The target is a predicted nucleotidyltransferase from Clostridia.

Target sequence: MNELMRVNLDPVVEQVKAALQNFPQVAGAYLFGSILGPCRPDSDIDLGLILEPGIILDSAESDQLEAAISLLLPPYEGHPYDIVLVNPEKPLFAFRVIKEGKLIYARNMERITDVMEYVSRRYADLYPRYRAALEEIFAGVMAGGSGSRTDNGQNQLYTGTGGQHQ

Starting minibinder sequence: HPLTSFEQDIVILAQAVNLLVSIIREKGVGIAEGVEYFKEEVSAKLGGASKHQALYHADEVIKLMFEKEAAQ

Computed backbone of the complex, before any changes:
Amino acid sequence: MNELMRVNLDPVVEQVKAALQNFPQVAGAYLFGSILGPCRPDSDIDLGLILEPGIILDSAESDQLEAAISLLLPPYEGHPYDIVLVNPEKPLFAFRVIKEGKLIYARNMERITDVMEYVSRRYADLYPRYRAALEEIFAGVMAGGSGSRTDNGQNQLYTGTGGQHQ
Amino acid sequence: HPLTSFEQDIVILAQAVNLLVSIIREKGVGIAEGVEYFKEEVSAKLGGASKHQALYHADEVIKLMFEKEAAQ
Repeated sequence: MNELMRVNLDPVVEQVKAALQNFPQVAGAYLFGSILGPCRPDSDIDLGLILEPGIILDSAESDQLEAAISLLLPPYEGHPYDIVLVNPEKPLFAFRVIKEGKLIYARNMERITDVMEYVSRRYADLYPRYRAALEEIFAGVMAGGSGSRTDNGQNQLYTGTGGQHQ
Repeated sequence: HPLTSFEQDIVILAQAVNLLVSIIREKGVGIAEGVEYFKEEVSAKLGGASKHQALYHADEVIKLMFEKEAAQ
């Protein structure tokens, strides 16, 4: 059975709210990813959490919090939860969660708004540079496949000196 | 000197683009189909932040592809 399906998200939202109300460290939560539209029967339910200030990500505290939340969110009809702590210092992904996700839980709307404003500013600064880099990388890779030469590993005397060494 | 967080993202992006193009060439498929193969492998093998970083790059590749086709 390879057909796509849609998940009724109302029970998912109620399950998430019930679980998260036990964790005052969680300021808000977004659903995002494939579960928001047509998806596979085993697609993850991607849940992005915005934490209150002062909780350090990638720490024992944040790892324990994530684990405790996961225990209260068993798979819904074969769809496992994938919990992601939103990192405002990684604004490319964080912006996608906030912009394209659906806010389904809000304990501290001021914190959610502060994160949104910070991430949006950082995204506006970084995305044009990211996009330009993507375009250069992609063009270079595609041209290498179409512009074959007989240069079989020729040694080049030219050396790039634009970088710094420690 | 150490790479910034952004520079690290670009290194990972370059690796993702090279892998995607390699998949496309090896399988003889179009780029959109190649991205779907990549996404399926990523979703099956990775979780959390690593999964979503890889998926972000794949989505940006496909977005670029559609923009280039529309501009022709």

All structures and binding changes described here came from computational prediction, and none was observed in an experiment.

## Mutant 1: N18I

N18I was predicted to be neutral for binding. On binder helix 1, asparagine and isoleucine alike only grazed the target's V141, so the added hydrophobicity apparently had little surface to cover. The starting design remained the current lead.

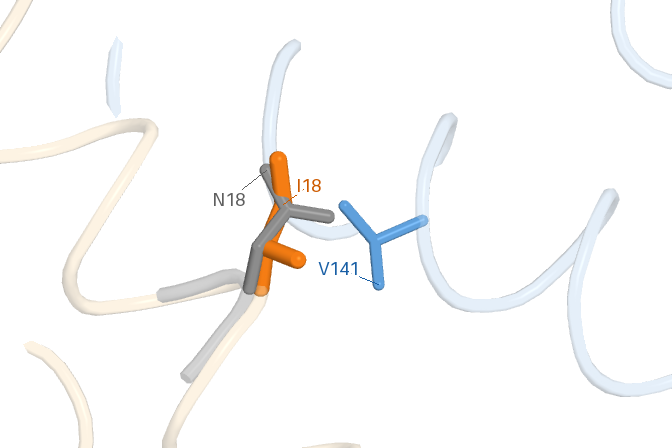
N18I beside target V141, with the old side chain gray, the new one orange and the target blue. In every panel, a dashed line is a polar contact in that particular model; some don't hold up in repeat predictions, and the text doesn't count them.

## Mutant 2: I10Q and E67Y

The I10Q/E67Y mutant's affinity was estimated to be far lower than the current lead's. On helix 1, I10 had rested against target Y130 and A133, whereas glutamine scarcely reached A133. On helix 3, tyrosine gave up E67's salt bridge to target R131 and found no lasting partner. Either loss could have mattered, and both edits were dropped.

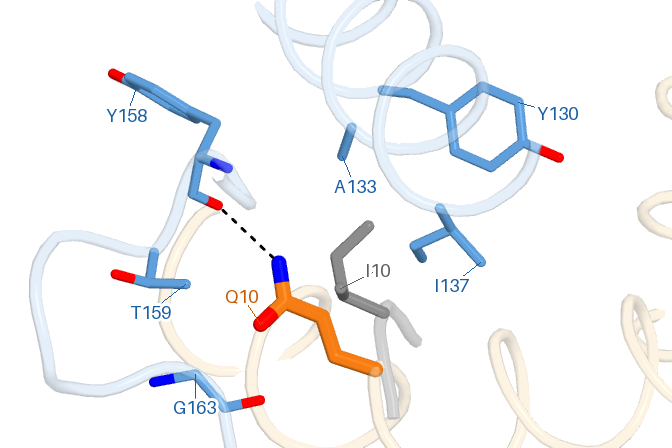
I10Q with target residues including Y130, A133 and I137.

## Mutant 3: F6D

The predicted affinity with F6D trailed that of the current lead. The helix 1 phenylalanine had lain across target L126, R129 and Y130. Aspartate kept L126 and formed a salt bridge with target R122, but the binder shifted, pulling its I10 off target A133 and its L13 off target I137. The new charge pairing probably could not repay the lost nonpolar packing.

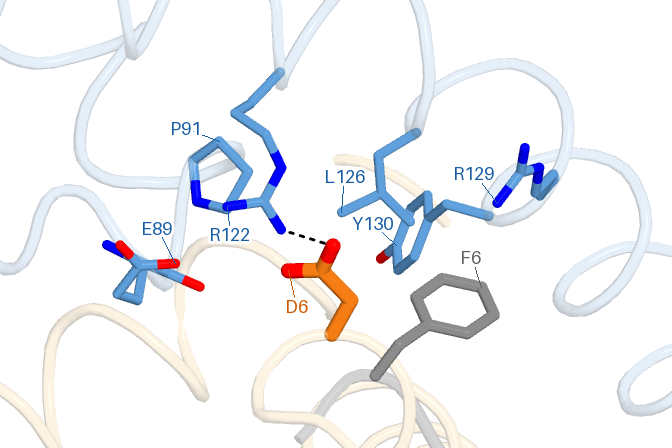
F6D with target residues including R122, L126, R129 and Y130.

## Mutant 4: E60D and L64E

For the E60D/L64E mutant, modelled binding was much weaker than the current lead's. Both sites lay on helix 3. The shorter D60 kept the salt bridge to target R96 but hydrogen-bonded to target Y130 instead of Y127. Binder L64 had covered target R131, L134, E135 and F138; glutamate paired with R131, but lost L134 and put a negative charge beside E135. The binder also moved, and its Y56 left target L92 and Y130. Shorter reach, repulsion and poorer packing may all have contributed.

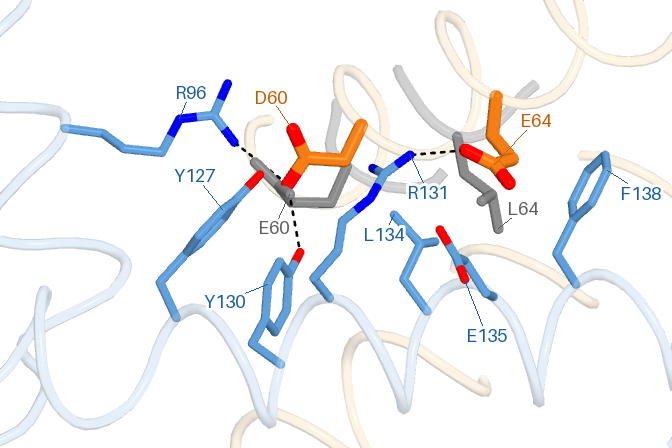
E60D and L64E with target R96, Y127, Y130, R131, L134, E135 and F138.

## Mutant 5: F6Y and V21Y

According to the prediction, F6Y with V21Y made the binder worse at holding the target. Y6 kept the phenylalanine's partners and added a hydrogen bond to the backbone of target R129. Farther along helix 1, Y21 retained target V141 and M142 and also reached G145. These contacts did not explain the decline, although partly burying a hydroxyl can cost more than it returns. Neither edit was kept.

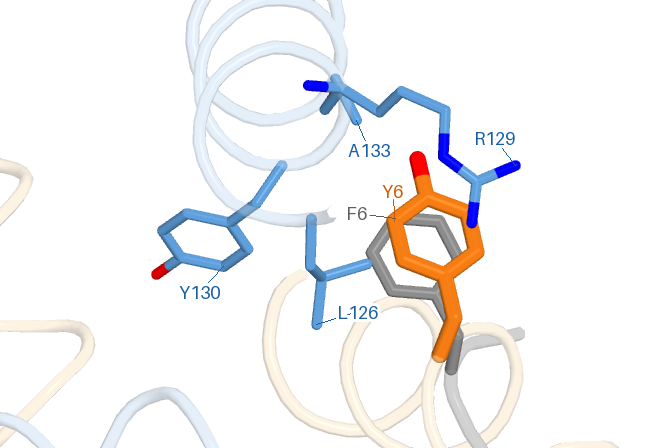
F6Y with target L126, R129, Y130 and A133.

## Mutant 6: I31F and Y56H

Together, I31F and Y56H were computed to be unfavorable for binding. On helix 2, F31 kept target F138 and added M142. On helix 3, Y56 had nestled among target L92, F93, R96 and Y130, and the smaller, more polar histidine retained only R96. Nearby, binder H52 lost its hold on target D82 and V84. The thinner packing around position 56 seemed the likelier cause, though the edits were not separated.

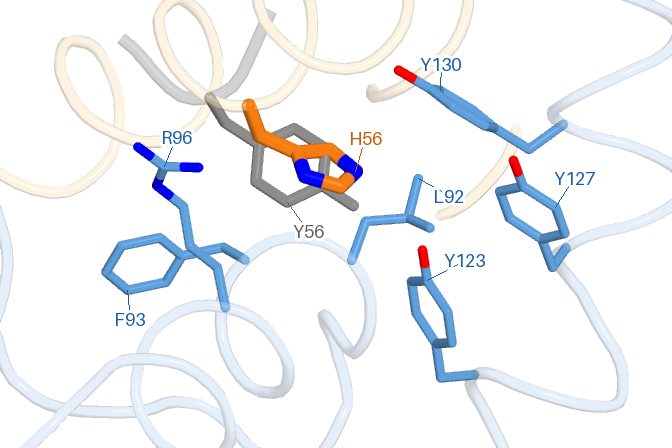
Y56H with target residues including L92, F93, R96 and Y130.

## Mutant 7: L64W

The L64W mutant's affinity was estimated to be close to the current lead's. Tryptophan stayed against target L134, E135 and F138 while letting go of R131. This patch seemed to accept a larger hydrophobic side chain without rewarding it, and leucine stayed.

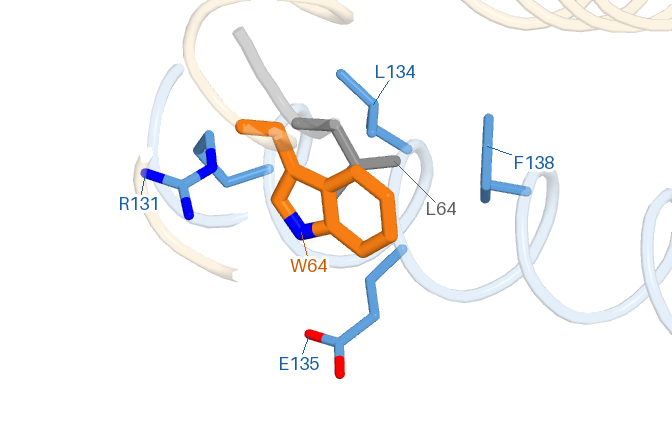
L64W with target R131, L134, E135 and F138.

## Mutant 8: L55F

The predicted affinity conferred by L55F exceeded that of the current lead. Direct contacts did not account for this: the helix 3 leucine had only brushed target R96, and phenylalanine had no persistent target partner. Elsewhere, binder Q15 came to rest on target L157, so the effect may have been indirect, perhaps through the packing of the binder's own helices. The L55F mutant became the current lead.

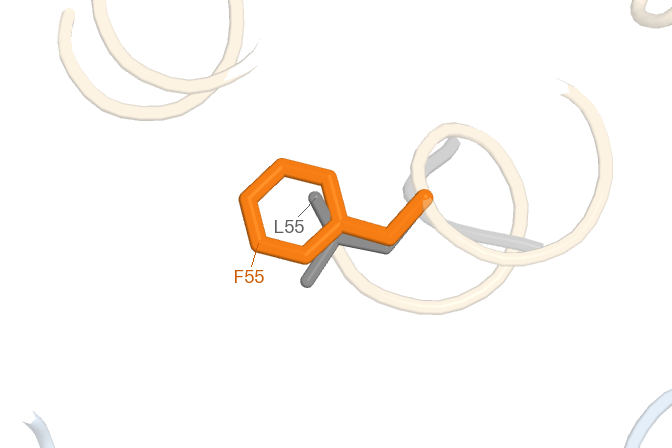
L55F, with no target residue near enough to be drawn.

## Mutant 9: Q15I and E67D

For the Q15I/E67D mutant, computed binding was on par with the current lead's. On helix 1, isoleucine lost Q15's contact with target L157 and its hydrogen bond to the backbone of target Y158, and the binder shifted. D67, though shorter than glutamate, preserved the salt bridge to target R131. The Q15 contacts therefore looked dispensable. Neither edit was carried forward.

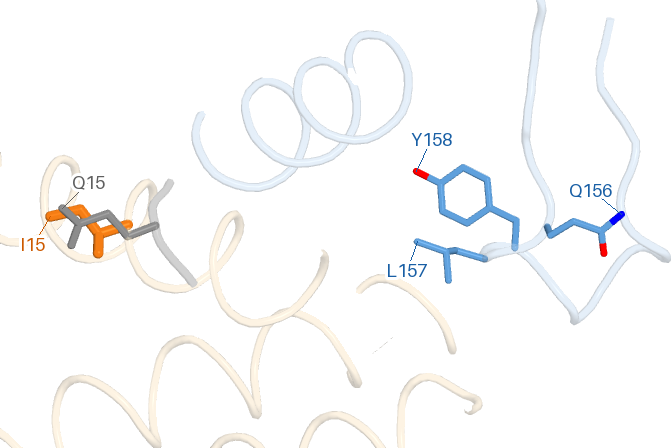
Q15I with target Q156, L157 and Y158.

## Mutant 10: Q15R

In the prediction, Q15R left the binder no better or worse at holding the target. Arginine lay along target Q156 and L157 and hydrogen-bonded to the Q156 backbone, while binder E41, K45 and L46 picked up target Y158. These target residues belong to a glycine-rich tail, whose likely flexibility may explain why the extra contacts brought no gain. Q15 was retained.

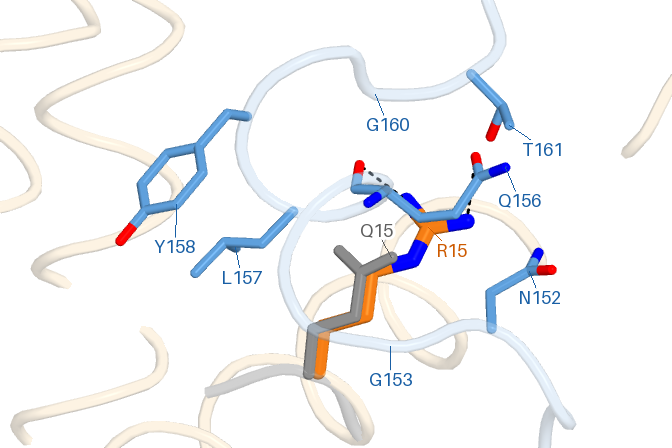
Q15R with target residues including Q156, L157 and Y158.

## Mutant 11: P2K and S22A

P2K with S22A was predicted to be neutral for binding. In the binder's opening loop, lysine lost proline's glancing contact with target H165. On helix 1, S22 had just skimmed target N155, whereas alanine met target G147, S148 and R149, with a main-chain hydrogen bond to G147. Engaging the tail again seemed to count for little, and the current lead stood.

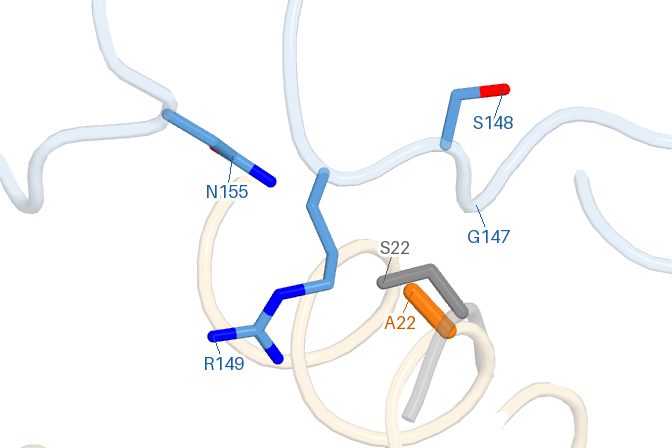
S22A with target G147, S148, R149 and N155.

## Mutant 12: Q8A

The Q8A mutant's estimated affinity was about that of the current lead. The helix 1 glutamine had made only marginal contact with target K90, so trimming it out of reach presumably sacrificed little. The edit was not kept.

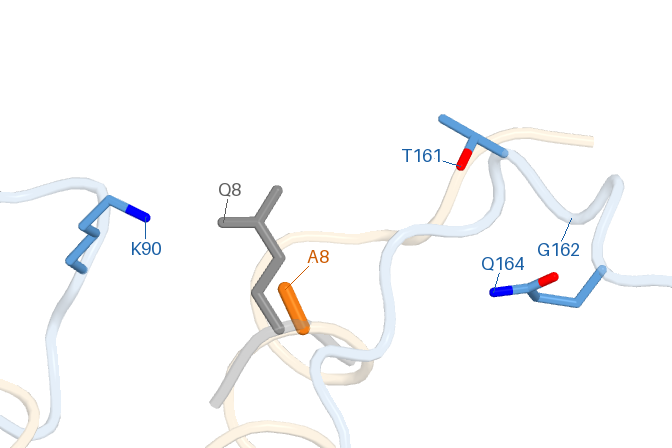
Q8A with target K90, T161, G162 and Q164.

## Mutant 13: L13Q and E40Q

With L13Q and E40Q, predicted affinity fell far behind the current lead's. Position 40, on helix 2, had no stable target contact in either form. On helix 1, L13 had sat against target Y130, L134 and I137. Glutamine kept those neighbors and hydrogen-bonded to the backbones of Y130 and L134, but an amide is costly to take out of water. Burying it in this hydrophobic patch was the more plausible cause, although E40Q could not be excluded.

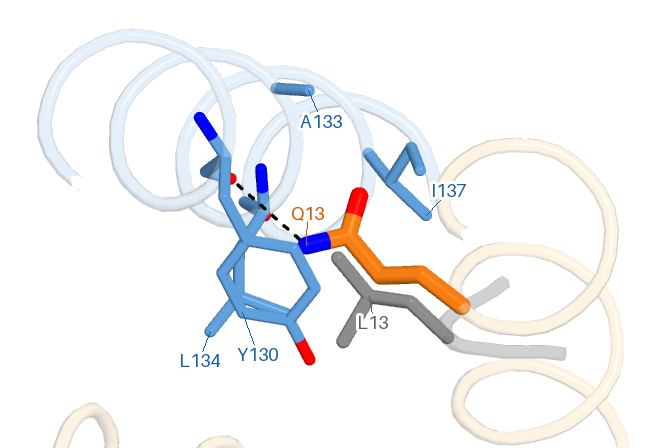
L13Q with target Y130, A133, L134 and I137.

## Mutant 14: P2K and N18T

For the P2K/N18T mutant, modelled binding matched the current lead's. Lysine again lost the faint contact with target H165, and threonine, like asparagine, stayed at the fringe of target V141. Although the binder shifted, both positions appeared peripheral, and neither edit was adopted.

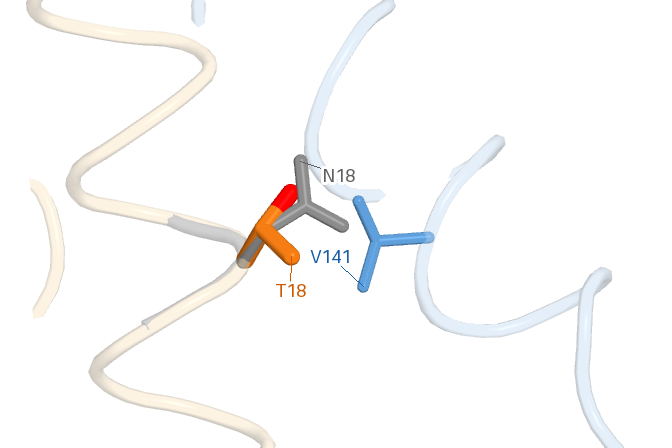
N18T near target V141, with the old binder superposed on the new pose.

## Mutant 15: I12M and H52F

According to the prediction, I12M with H52F made the binder better at holding the target. On helix 3, H52 had fitted against target F32, D46, V84 and F93, hydrogen-bonding to D46 and D82. Phenylalanine gave up those bonds but touched all the same residues, and may have suited the nonpolar ones better. On helix 1, methionine lost I12's slight contact with target L157. Neither edit could be credited alone, and both joined L55F in the current lead.

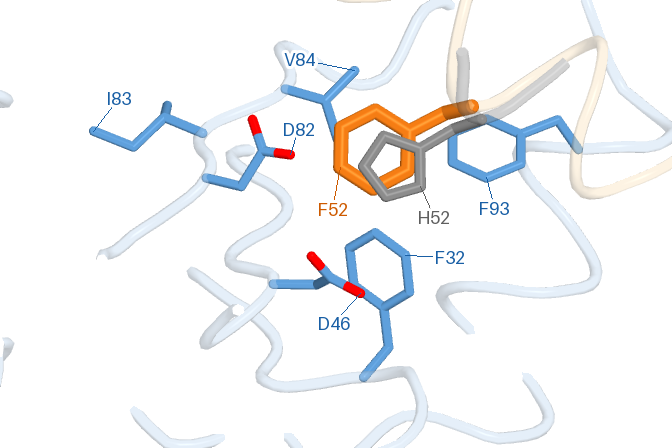
H52F with target F32, D46, D82, I83, V84 and F93.

## Mutant 16: F52K

F52K was computed to be unfavorable for binding. Lysine formed salt bridges with target D44, D46 and D82 but lost target F32 and V84. Matching the pocket's charge apparently did not make up for leaving its hydrophobic wall uncovered.

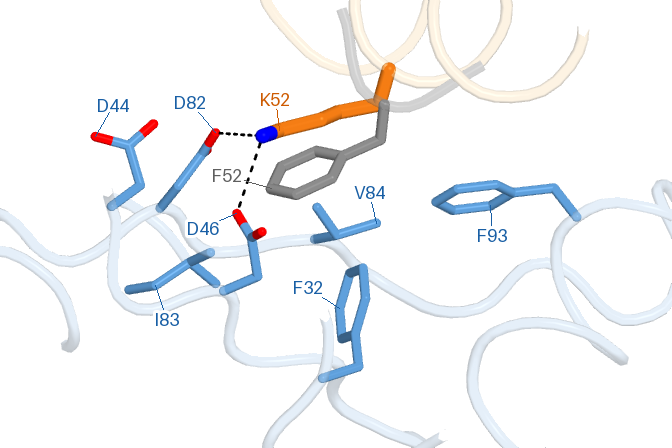
F52K with target residues including F32, D44, D46, D82 and V84.

## Mutant 17: F52Q

The F52Q mutant's affinity was estimated to be near the current lead's. Glutamine kept contact with target F32, V84 and F93 and hydrogen-bonded to D46 and D82, suggesting that a ring was not essential. Histidine had made similar contacts, so these alone did not explain the earlier gain with I12M and H52F. F52 stayed.

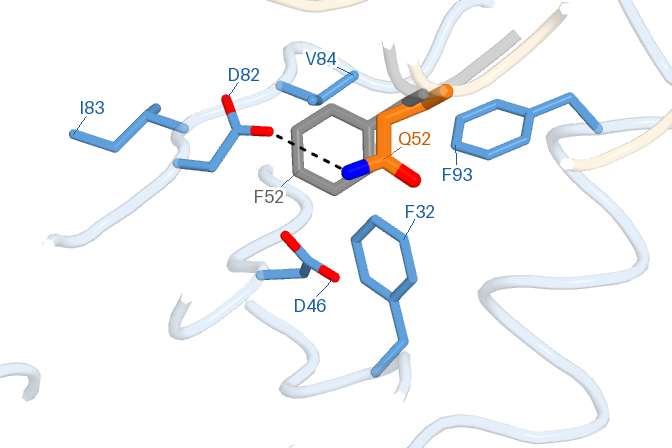
F52Q with target F32, D46, D82, I83, V84 and F93.

## Mutant 18: V21S and M65V

The predicted affinity with V21S and M65V trailed the current lead's. Serine kept target M142 but lost V141, while V65 on helix 3 still reached target F138. The binder shifted, and its L13 came off target I137. The smaller side chains may have supported this end of the interface less well, though their separate shares were unknown.

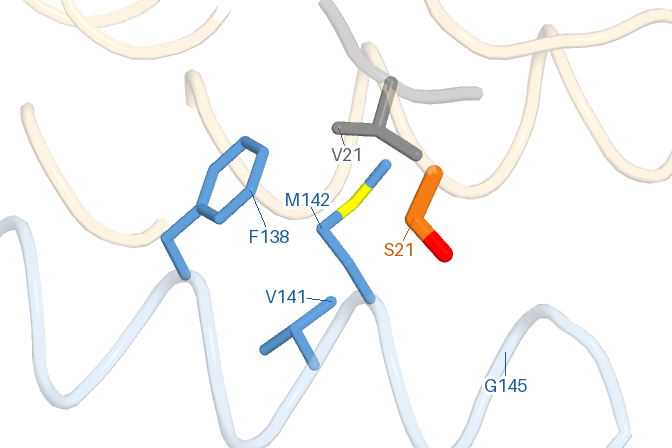
V21S with target F138, V141, M142 and G145.

## Mutant 19: V17W and E36M

For the V17W/E36M mutant, computed binding was far weaker than the current lead's. On helix 1, tryptophan met the same target residues as valine (I137, F138 and V141), but the binder was displaced: its A14 left target I137, and its V21 left target V141 and M142. On helix 2, methionine lost only E36's slight touch on target R40. The bulky indole probably wedged the helices apart, though it was not tested alone.

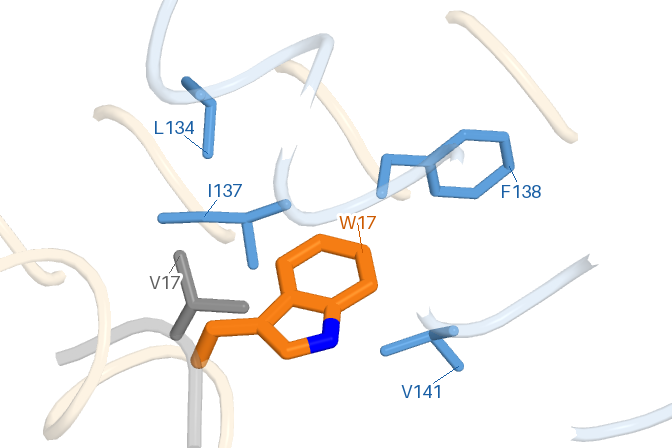
V17W with target L134, I137, F138 and V141.

## The final design and the target's preferences

The best design carried I12M, H52F and L55F. It was predicted to bind far better than the start, and its interface was modelled with confidence.

Final sequence: HPLTSFEQDIVMLAQAVNLLVSIIREKGVGIAEGVEYFKEEVSAKLGGASKFQAFYHADEVIKLMFEKEAAQ

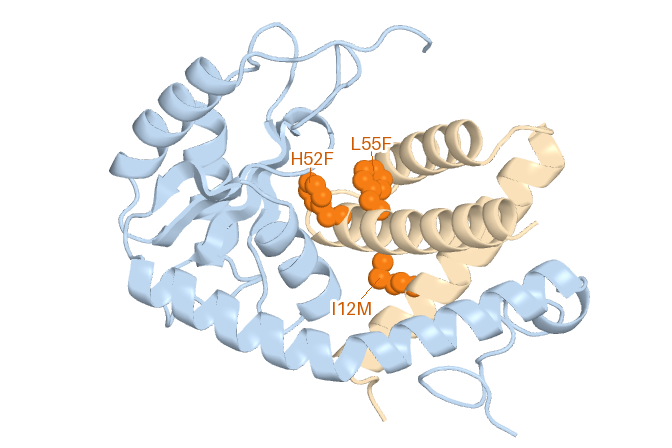
The final complex, with the target pale blue, the binder pale orange and the side chains changed by I12M, H52F and L55F as orange spheres.

The predictions favored a closely fitting hydrophobic face against the target's helical surface from L126 to M142. Binder F6, I10, L13, V17 and V21 supplied it from helix 1, joined by L64 and M65 from helix 3. Position 6 did best with phenylalanine, and position 64 accepted leucine or tryptophan. Paired edits suggested aliphatic side chains at 10 and 13, compact ones at 17 and 21, and a large aromatic at 56.

Binder position 52 was best served by phenylalanine or glutamine, both of which covered target F32, V84 and F93. Phenylalanine was also favored at 55, for reasons the contacts left open. Around this core, binder D59 and E60 paired with target R96, and either acid at 67 reached target R131.

The predictions argued against putting polar or charged groups into the hydrophobic face, crowding position 17, or trading packing for salt bridges. Extra contacts with the target's tail brought no evident predicted benefit.